# Reading a nanobody interface on an Smr/MutS family protein

The surface this nanobody covers lies near the N-terminus of a bacterial Smr/MutS family protein. It takes in an extended stretch of chain, a short loop and one face of the following helix, where charged and hydrophobic side chains sit close together.

Target sequence: MVPEPIELEINGTLDLHMFHPKEVKSVVLEYIEAALEKDVFDLRIVHGKGVGNLRRTVHSVLKSHPAVVSFKLGGAGGGSWGATLVRISPPDSSRSD

Starting nanobody: QVQLQESGGGLVQAGGSLRLSCAVSGIDASTAHMYWYRQAPGKQRELVAIIDRDDDIDYADSAKGRFTISRDNTKNTVYLQMDNLKPEDTAVYYCNAYQKLKIYWGQGTQVTVSS

The predicted pose of the binder on its target:
């Protein structure tokens, strides 16, 4: 039996729980690139609530990324911090609003 | 298409050595994050070794000093040299890769260490 690969669809939601922590920076960068190519500009990155190590890595990448317009924790008013909501924009032209 | 084929497992006496191979086809192993995992019966699958796409290497505490991960880019193959094997190393060993939003697993190779 040949194992099938696990491939992410570019639908705006990125679930990081299936990835090794060492992959997270690569995965986030690669997902943003793919999302821009498919004109998906509103992302939801699922990192979990735990001790926050995965969340901190995600936020570090987002803070320095030139395509990221803004980001915030999902459900901040309700205390659900398992995901971060991200707005991105195309990188090679004037910003579109 | 993309395949990870493990080989080199088998039965070995405690204190012995085995070299596992993961033949990679369909992707370039040198541009992927490559891993060895293992799973003993009744236990959770655990990481053994990493060689990432930047050639940074890391090991689980249980493997340090006894196991060596390496990559031969001319053969598109990743290795796990296992020395001074112990009965506790008995497990199915899996090759695993990440590249470009895809995760790949091999089918595993059985390593059995007898006392």
């Amino acid at each position: 039996m040949v194992p099938e690969p696990i491939e992410l669809e570019i639908n705006g939601t990125l679930d990081l729980h299936m990835f090794h922590p060492k992959e997270v920076k690569s995965v986030v960068l690669e997902y943003i690139e793919a999302a821009l190519e498919k004109d998906v500009f509103d992302l939801r990155i699922v990192h979990g609530k735990g001790v926050g190590n995965l969340r901190r890595t995600v936020h570090s990448v987002l803070k320095s990324h030139p395509a990221v317009v803004s980001f915030k924790l999902g459900g901040a008013g309700g205390g659900s911090w398992g995901a971060t909501l991200v707005r991105i924009s195309p990188p090679d032209s004037s910003r579109s609003d | 298409q993309v395949q990870l084929q493990e080989s080199g497992g088998g039965l070995v006496q405690a204190g012995g050595s085995l070299r596992l191979s993961c033949a990679v086809s369909g992707i370039d192993a040198s541009t992927a994050h490559m891993y060895w995992y293992r799973q003993a019966p009744g236990k959770q699958r655990e990481l053994v070794a990493i060689i990432d796409r930047d050639d940074d290497i890391d090991y689980a505490d249980s493997a340090k000093g006894r196991f060596t991960i390496s990559r031969d880019n001319t053969k598109n193959t990743v290795y796990l040299q296992m020395d001074n094997l112990k009965p506790e190393d008995t497990a199915v060993y899996y090759c695993n890769a990440y590249q470009k939003l895809k995760i790949y697993w091999g089918q595993g190779t059985q390593v059995t260490v007898s006392s």

Every structure and binding outcome here is computed, and none comes from experiment. Nanobody numbering runs sequentially along the chain rather than by an antibody scheme. Each candidate is built on the working design, the best so far, and compared with it.

## Y35K and K100R

In the nanobody's CDR1, Y35 rests against the target's H20 and E23 and hydrogen-bonds to E23. K100, in CDR3, only grazes the target's E30. The double mutant's affinity is estimated to be much higher, and it becomes the working design.

K35 forms a salt bridge with E23, while the nanobody's D58 gains a hydrogen bond to H20. R100 stays peripheral. The new charge pair is a plausible cause, though this candidate cannot separate the mutations.

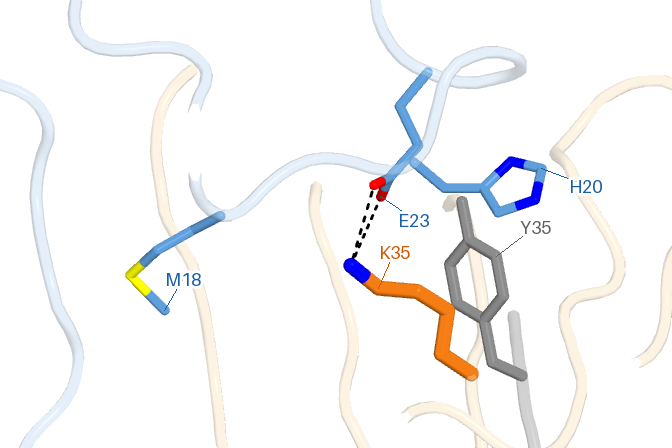
Y35K beside target M18, H20 and E23, with the old side chain gray, the new one orange and target residues blue. Here and below, any dashes link polar atoms that lie close in one sampled model; some don't hold up in repeat predictions, and the text doesn't count them.

## L101P

L101 in CDR3 pairs its backbone with the target's L8 and nestles against L8, E30 and Y31. The predicted consequence of proline is greatly weakened binding.

The model cannot place this candidate reliably. Proline lacks an amide hydrogen and restricts the backbone, which probably spoils the pairing.

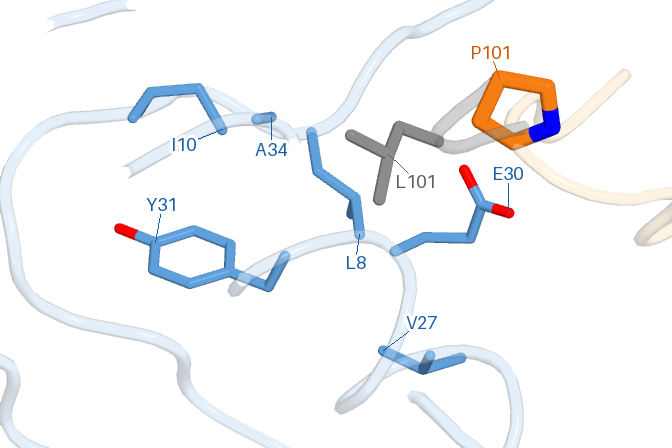
L101P with target L8, I10, V27, E30, Y31 and A34.

## K102V

Next along CDR3, K102 lies against the target's E7. The computed outcome for valine is a gain, and we carry it forward.

V102 touches E7 too, so the contacts do not explain the difference. Valine's β-branched side chain favors an extended backbone and may steady the pairing on either side.

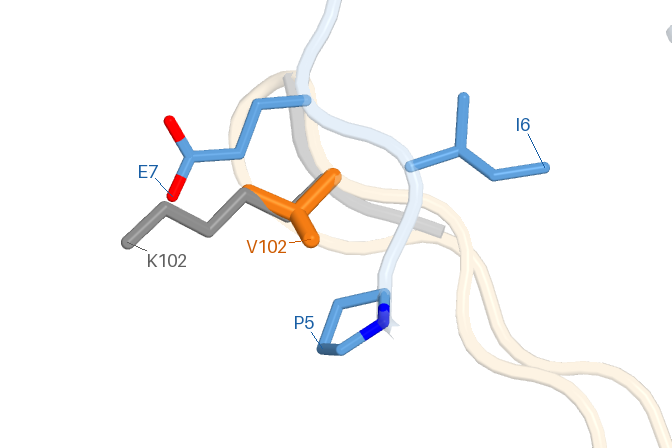
K102V with target P5, I6 and E7.

## Y104M

The nanobody's Y104 sits against the target's P5. Swapping in methionine is expected to leave a weaker binder.

M104 still reaches P5, but contacts lapse elsewhere, including a hydrogen bond from the nanobody's K35 to the target's M18 backbone. A flat ring probably seats against proline better than a flexible chain does.

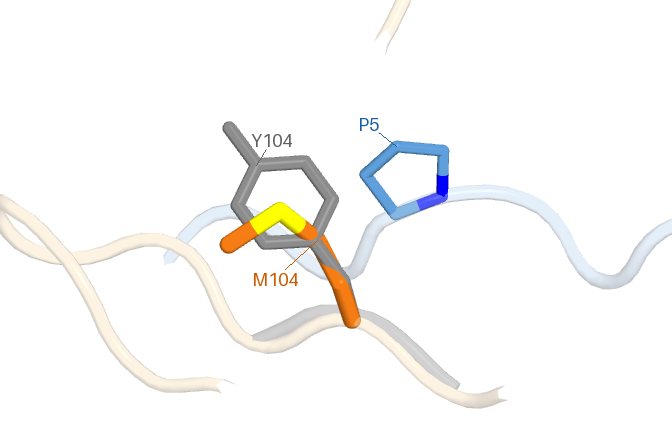
Y104M with target P5.

## I50L and L101I

I50 in CDR2 touches the target's H20, K22 and E23, while L101 meets L8, E30 and Y31. Exchanging the isomers sharply weakens predicted binding.

L50 keeps the same partners. I101 retains the backbone pairing but trades Y31 for the target's I10. That suggests a shape mismatch at 101, although either mutation could be responsible.

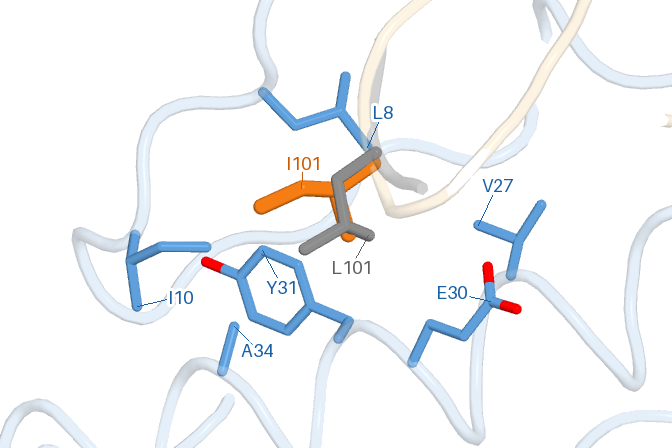
L101I with target L8, I10, V27, E30, Y31 and A34.

## K35Y and L101K

This candidate restores tyrosine where K35 bridges to the target's E23, and puts lysine where L101 contacts L8 and Y31. By the model's reckoning, it is a far weaker binder.

No dependable arrangement emerges. Losing a charge pair and pushing a charge into a largely hydrophobic site could both contribute.

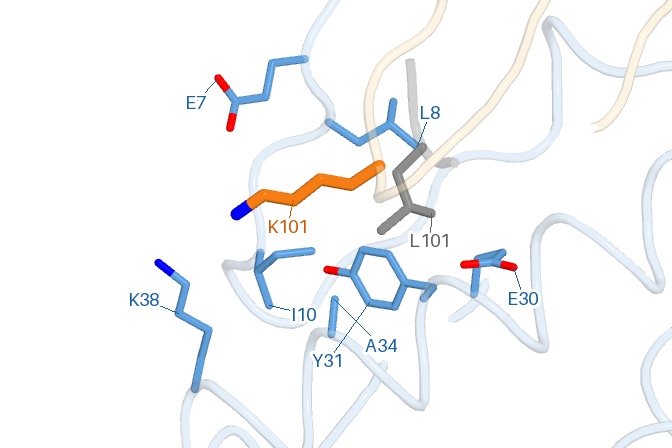
L101K with target E7, L8, I10, E30, Y31, A34 and K38.

## K35D

Here aspartate alone replaces K35, the partner of the target's E23 and M18 backbone. Affinity is estimated to fall far below that of the working design.

D35 puts a negative charge beside E23, so attraction presumably turns into repulsion.

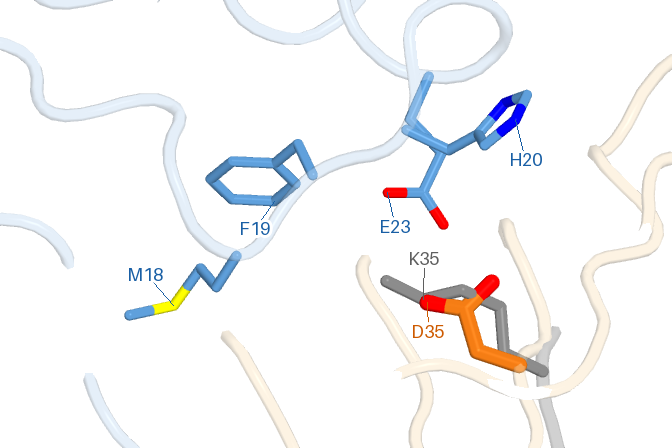
K35D with target M18, F19, H20 and E23.

## R53S and Y98F

R53 in CDR2 forms a salt bridge with the target's E30. Y98 in CDR3 hydrogen-bonds to that glutamate and leans on F19 and V27. The modelled consequence of mutating both is a large loss of binding.

S53 makes no lasting contact, and F98 lies against L8, F19 and V27. Stripping E30 of these polar partners is the likely cost, though we cannot apportion it.

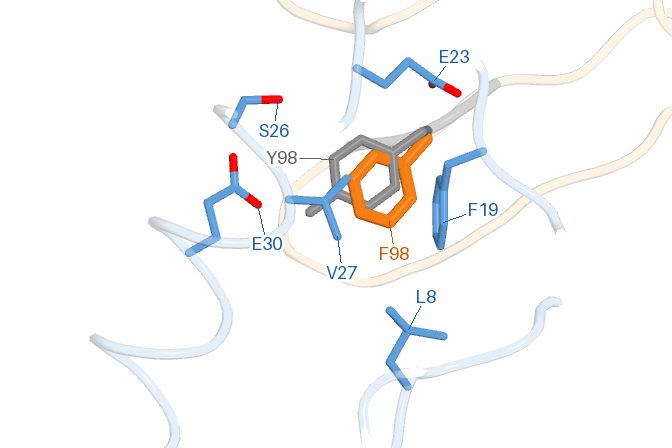
Y98F with target L8, F19, E23, S26, V27 and E30.

## I103L

I103 in CDR3 pairs its backbone with the target's I6, and its side chain meets M18 and F19. The predicted outcome for leucine is a loss.

L103 keeps the pairing and F19 but loses M18. Moving the branch away from the β-carbon may suit this extended segment less well.

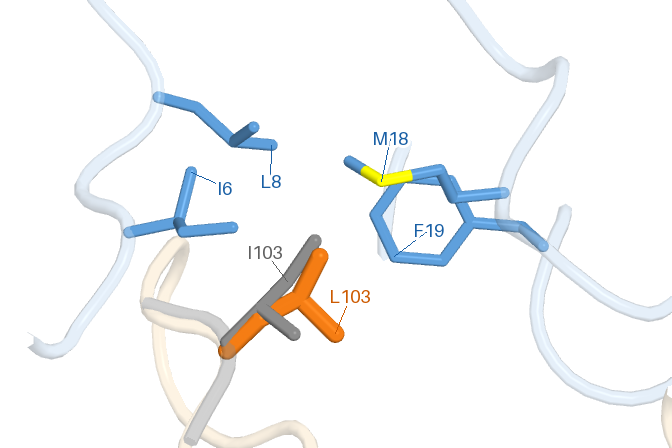
I103L with target I6, L8, M18 and F19.

## I103V

Now valine replaces the same isoleucine over the target's M18 and F19. The swap is expected to leave an equally good binder, and the working design keeps I103.

V103 also holds I6 and F19 while losing M18, so that contact alone cannot explain leucine's penalty. The β-branch shared by valine and isoleucine is a better explanation.

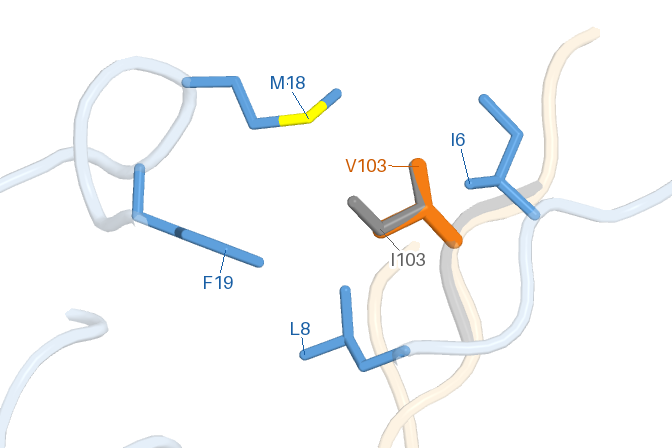
I103V with target I6, L8, M18 and F19.

## I57L and Y98V

I57 in CDR2 just brushes the target's K22, whereas Y98 engages F19, V27 and E30. Together, these mutations weaken computed binding.

L57 remains marginal. V98 touches F19 and E23 but no longer V27 or E30, and the nanobody's D58 lets go of H20. The lost reach at 98 seems the likelier cause, though it is not isolated.

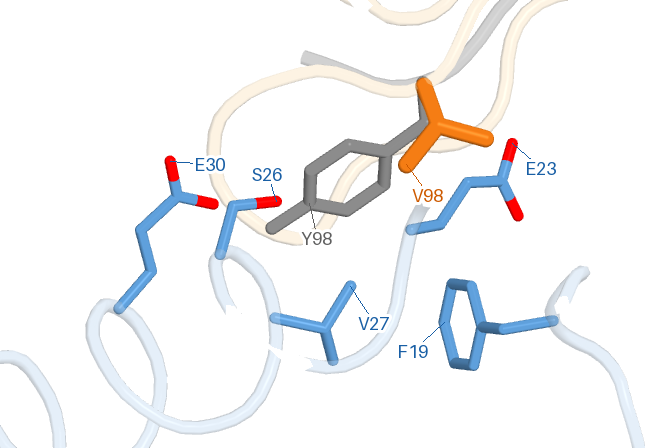
Y98V with target F19, E23, S26, V27 and E30.

## H33E and I50R

H33 in CDR1 lies on the target's E23 and hydrogen-bonds to S26, while I50 covers H20, K22 and E23. The model reckons the double mutant a much weaker binder.

R50 gains a salt bridge to E23 but sits near the positive K22, and E33 brings its own negative charge to E23. The nanobody's R53 also loses its bridge to E30. With opposite charges adjacent on the target, repulsion probably outweighs the new attraction.

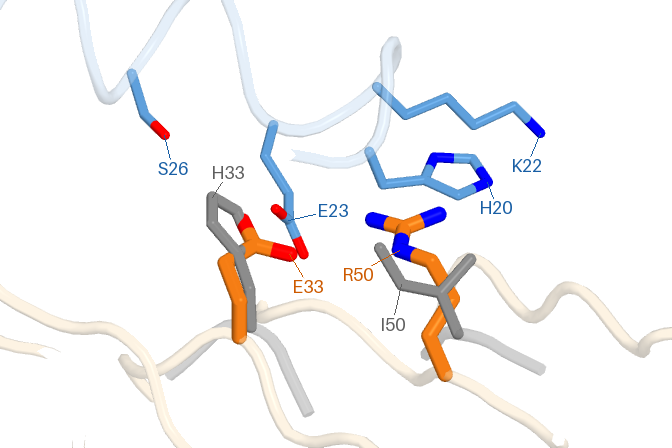
I50R and H33E with target H20, K22, E23 and S26.

## R100L

The nanobody's R100 only skirts the target's E30. With leucine, estimated affinity stays close to that of the working design, which keeps arginine.

L100 is just as peripheral, suggesting that charge here contributes little.

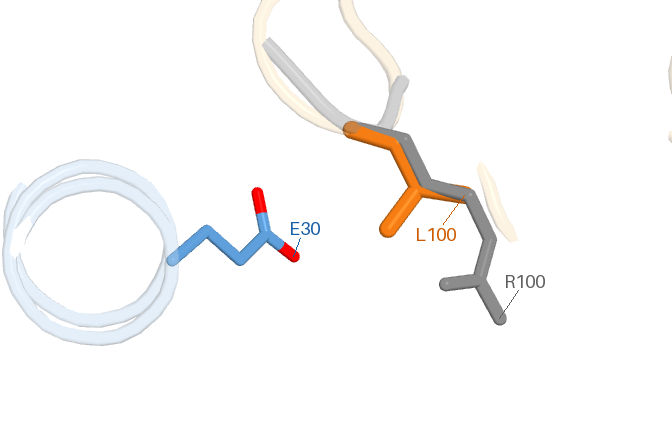
R100L with target E30.

## R100K

This candidate returns R100, at the fringe of the target's E30, to its original lysine. The predicted consequence is preserved binding, and R100 stays.

K100 likewise makes only glancing contact. This reversion points to Y35K as the source of the first candidate's gain.

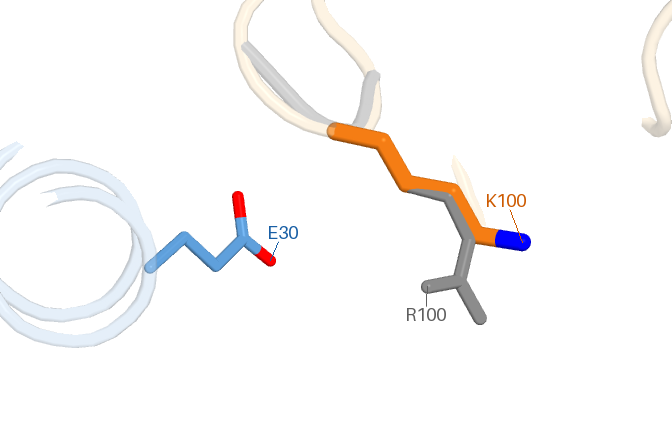
R100K with target E30.

## H33F and I103V

H33 contacts the target's E23 and S26, and I103 contacts I6, M18 and F19. The modelled outcome for the pair is a gain, and both mutations enter the working design.

F33 spreads across K22, E23 and S26, while the nanobody's R53 picks up a hydrogen bond to S26. V103 retains isoleucine's partners this time. Since I103V alone made no real difference, H33F probably earns the credit, perhaps by covering the aliphatic stems of the charged side chains.

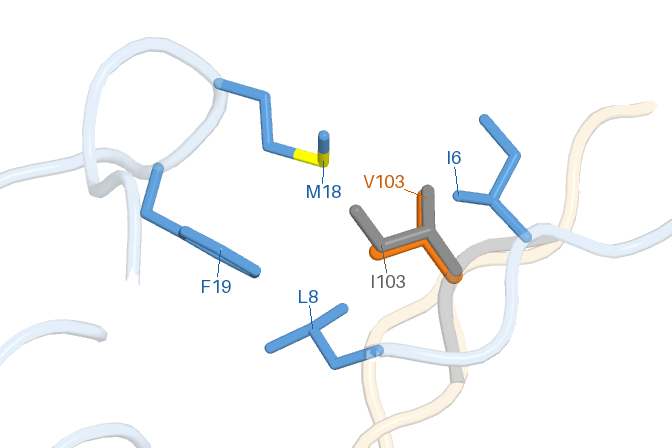
I103V with target I6, L8, M18 and F19.

## Y98F and L101M

The nanobody's Y98 and L101 both meet the target's E30, the former through a hydrogen bond and the latter alongside L8 and Y31. Swapping in phenylalanine and methionine is expected to leave a far weaker binder.

The model finds no convincing complex. The missing hydroxyl and the loss of leucine's branched shape may each matter.

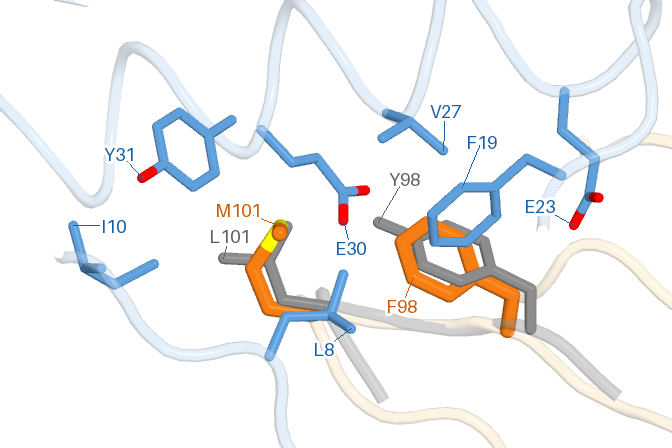
L101M and Y98F with target L8, I10, F19, E23, V27, E30 and Y31.

## Y98W

Tryptophan alone now replaces Y98 against the target's F19, V27 and E30. It greatly weakens predicted binding.

W98 keeps those neighbors and adds S26, but the E30 hydrogen bond disappears and the nanobody's V103 loses F19. Every replacement at 98 has lacked that bond, so tyrosine's hydroxyl probably matters along with its size.

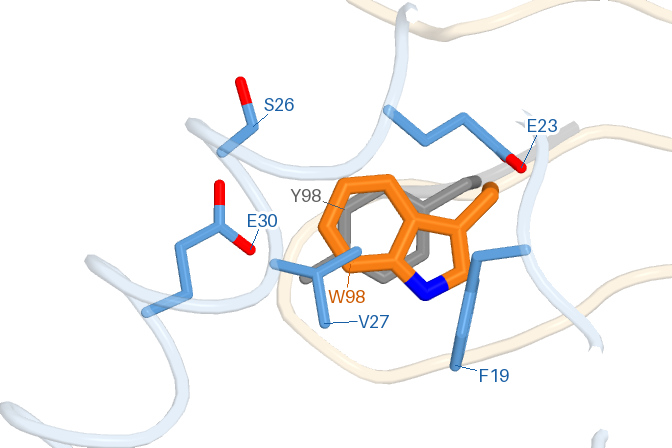
Y98W with target F19, E23, S26, V27 and E30.

## S30G and I57P

The nanobody's S30, in CDR1, has no persistent target partner, and I57 grazes the target's K22. By the model's reckoning this candidate binds about as well as the working design, which stays unchanged.

Neither new residue engages more closely, and a new contact between the nanobody's D52 and K22 brings no evident benefit.

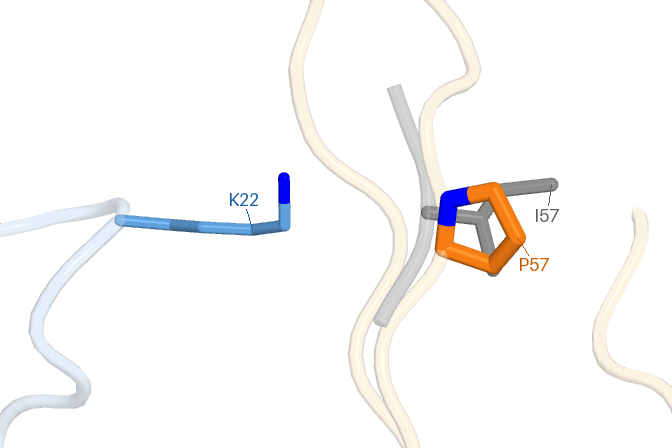
I57P with target K22.

## D55G and I57P

D55 in CDR2 makes no consistent contact, and I57 again lies at the edge of the target's K22. Affinity is estimated to be about level, so neither mutation is kept.

G55 and P57 stay peripheral. The nanobody's Y37 gains a hydrogen bond to the target's M18 backbone while R53 loses its bond to S26, changes that may offset each other.

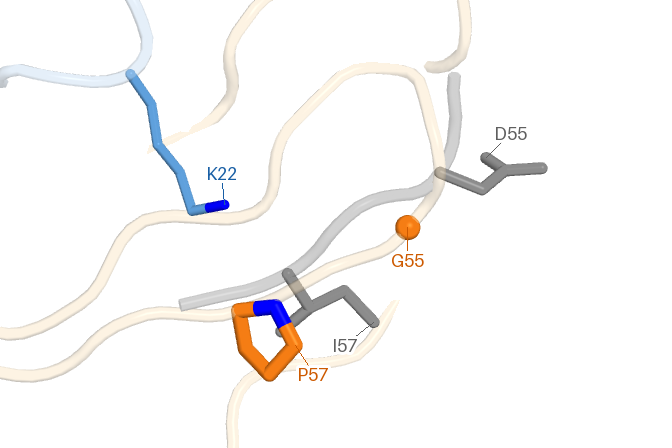
I57P and D55G with target K22.

## The resulting design

The best design overall carries H33F, Y35K, K100R, K102V and I103V. Its interface is confidently modelled, and its predicted binding is far stronger than the starting nanobody's.

Final nanobody: QVQLQESGGGLVQAGGSLRLSCAVSGIDASTAFMKWYRQAPGKQRELVAIIDRDDDIDYADSAKGRFTISRDNTKNTVYLQMDNLKPEDTAVYYCNAYQRLVVYWGQGTQVTVSS

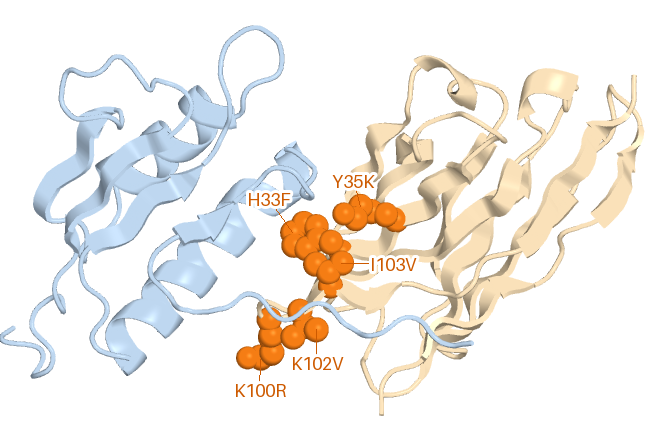
The final complex, with the target pale blue, the nanobody pale orange and side chains that differ from the start as orange spheres.

## What this target wants

Along the target's extended segment, the predictions favor a CDR3 that pairs its backbone with I6 and L8. That means leucine at 101, valine at 102, isoleucine or valine at 103, and tyrosine at 104 against the target's P5.

On the helix, they favor lysine at 35 opposite the target's E23, phenylalanine at 33 across K22, E23 and S26, and tyrosine at 98 reaching past F19 and V27 to E30. The nanobody's I50 and R53 look worth keeping, though neither was mutated alone. Its positions 30, 55, 57 and 100 tolerate change.

The predictions argue against acidic side chains near the target's E23, a positive charge crowding its K22, proline in the paired backbone, and even conservative replacements for the nanobody's Y98 and L101.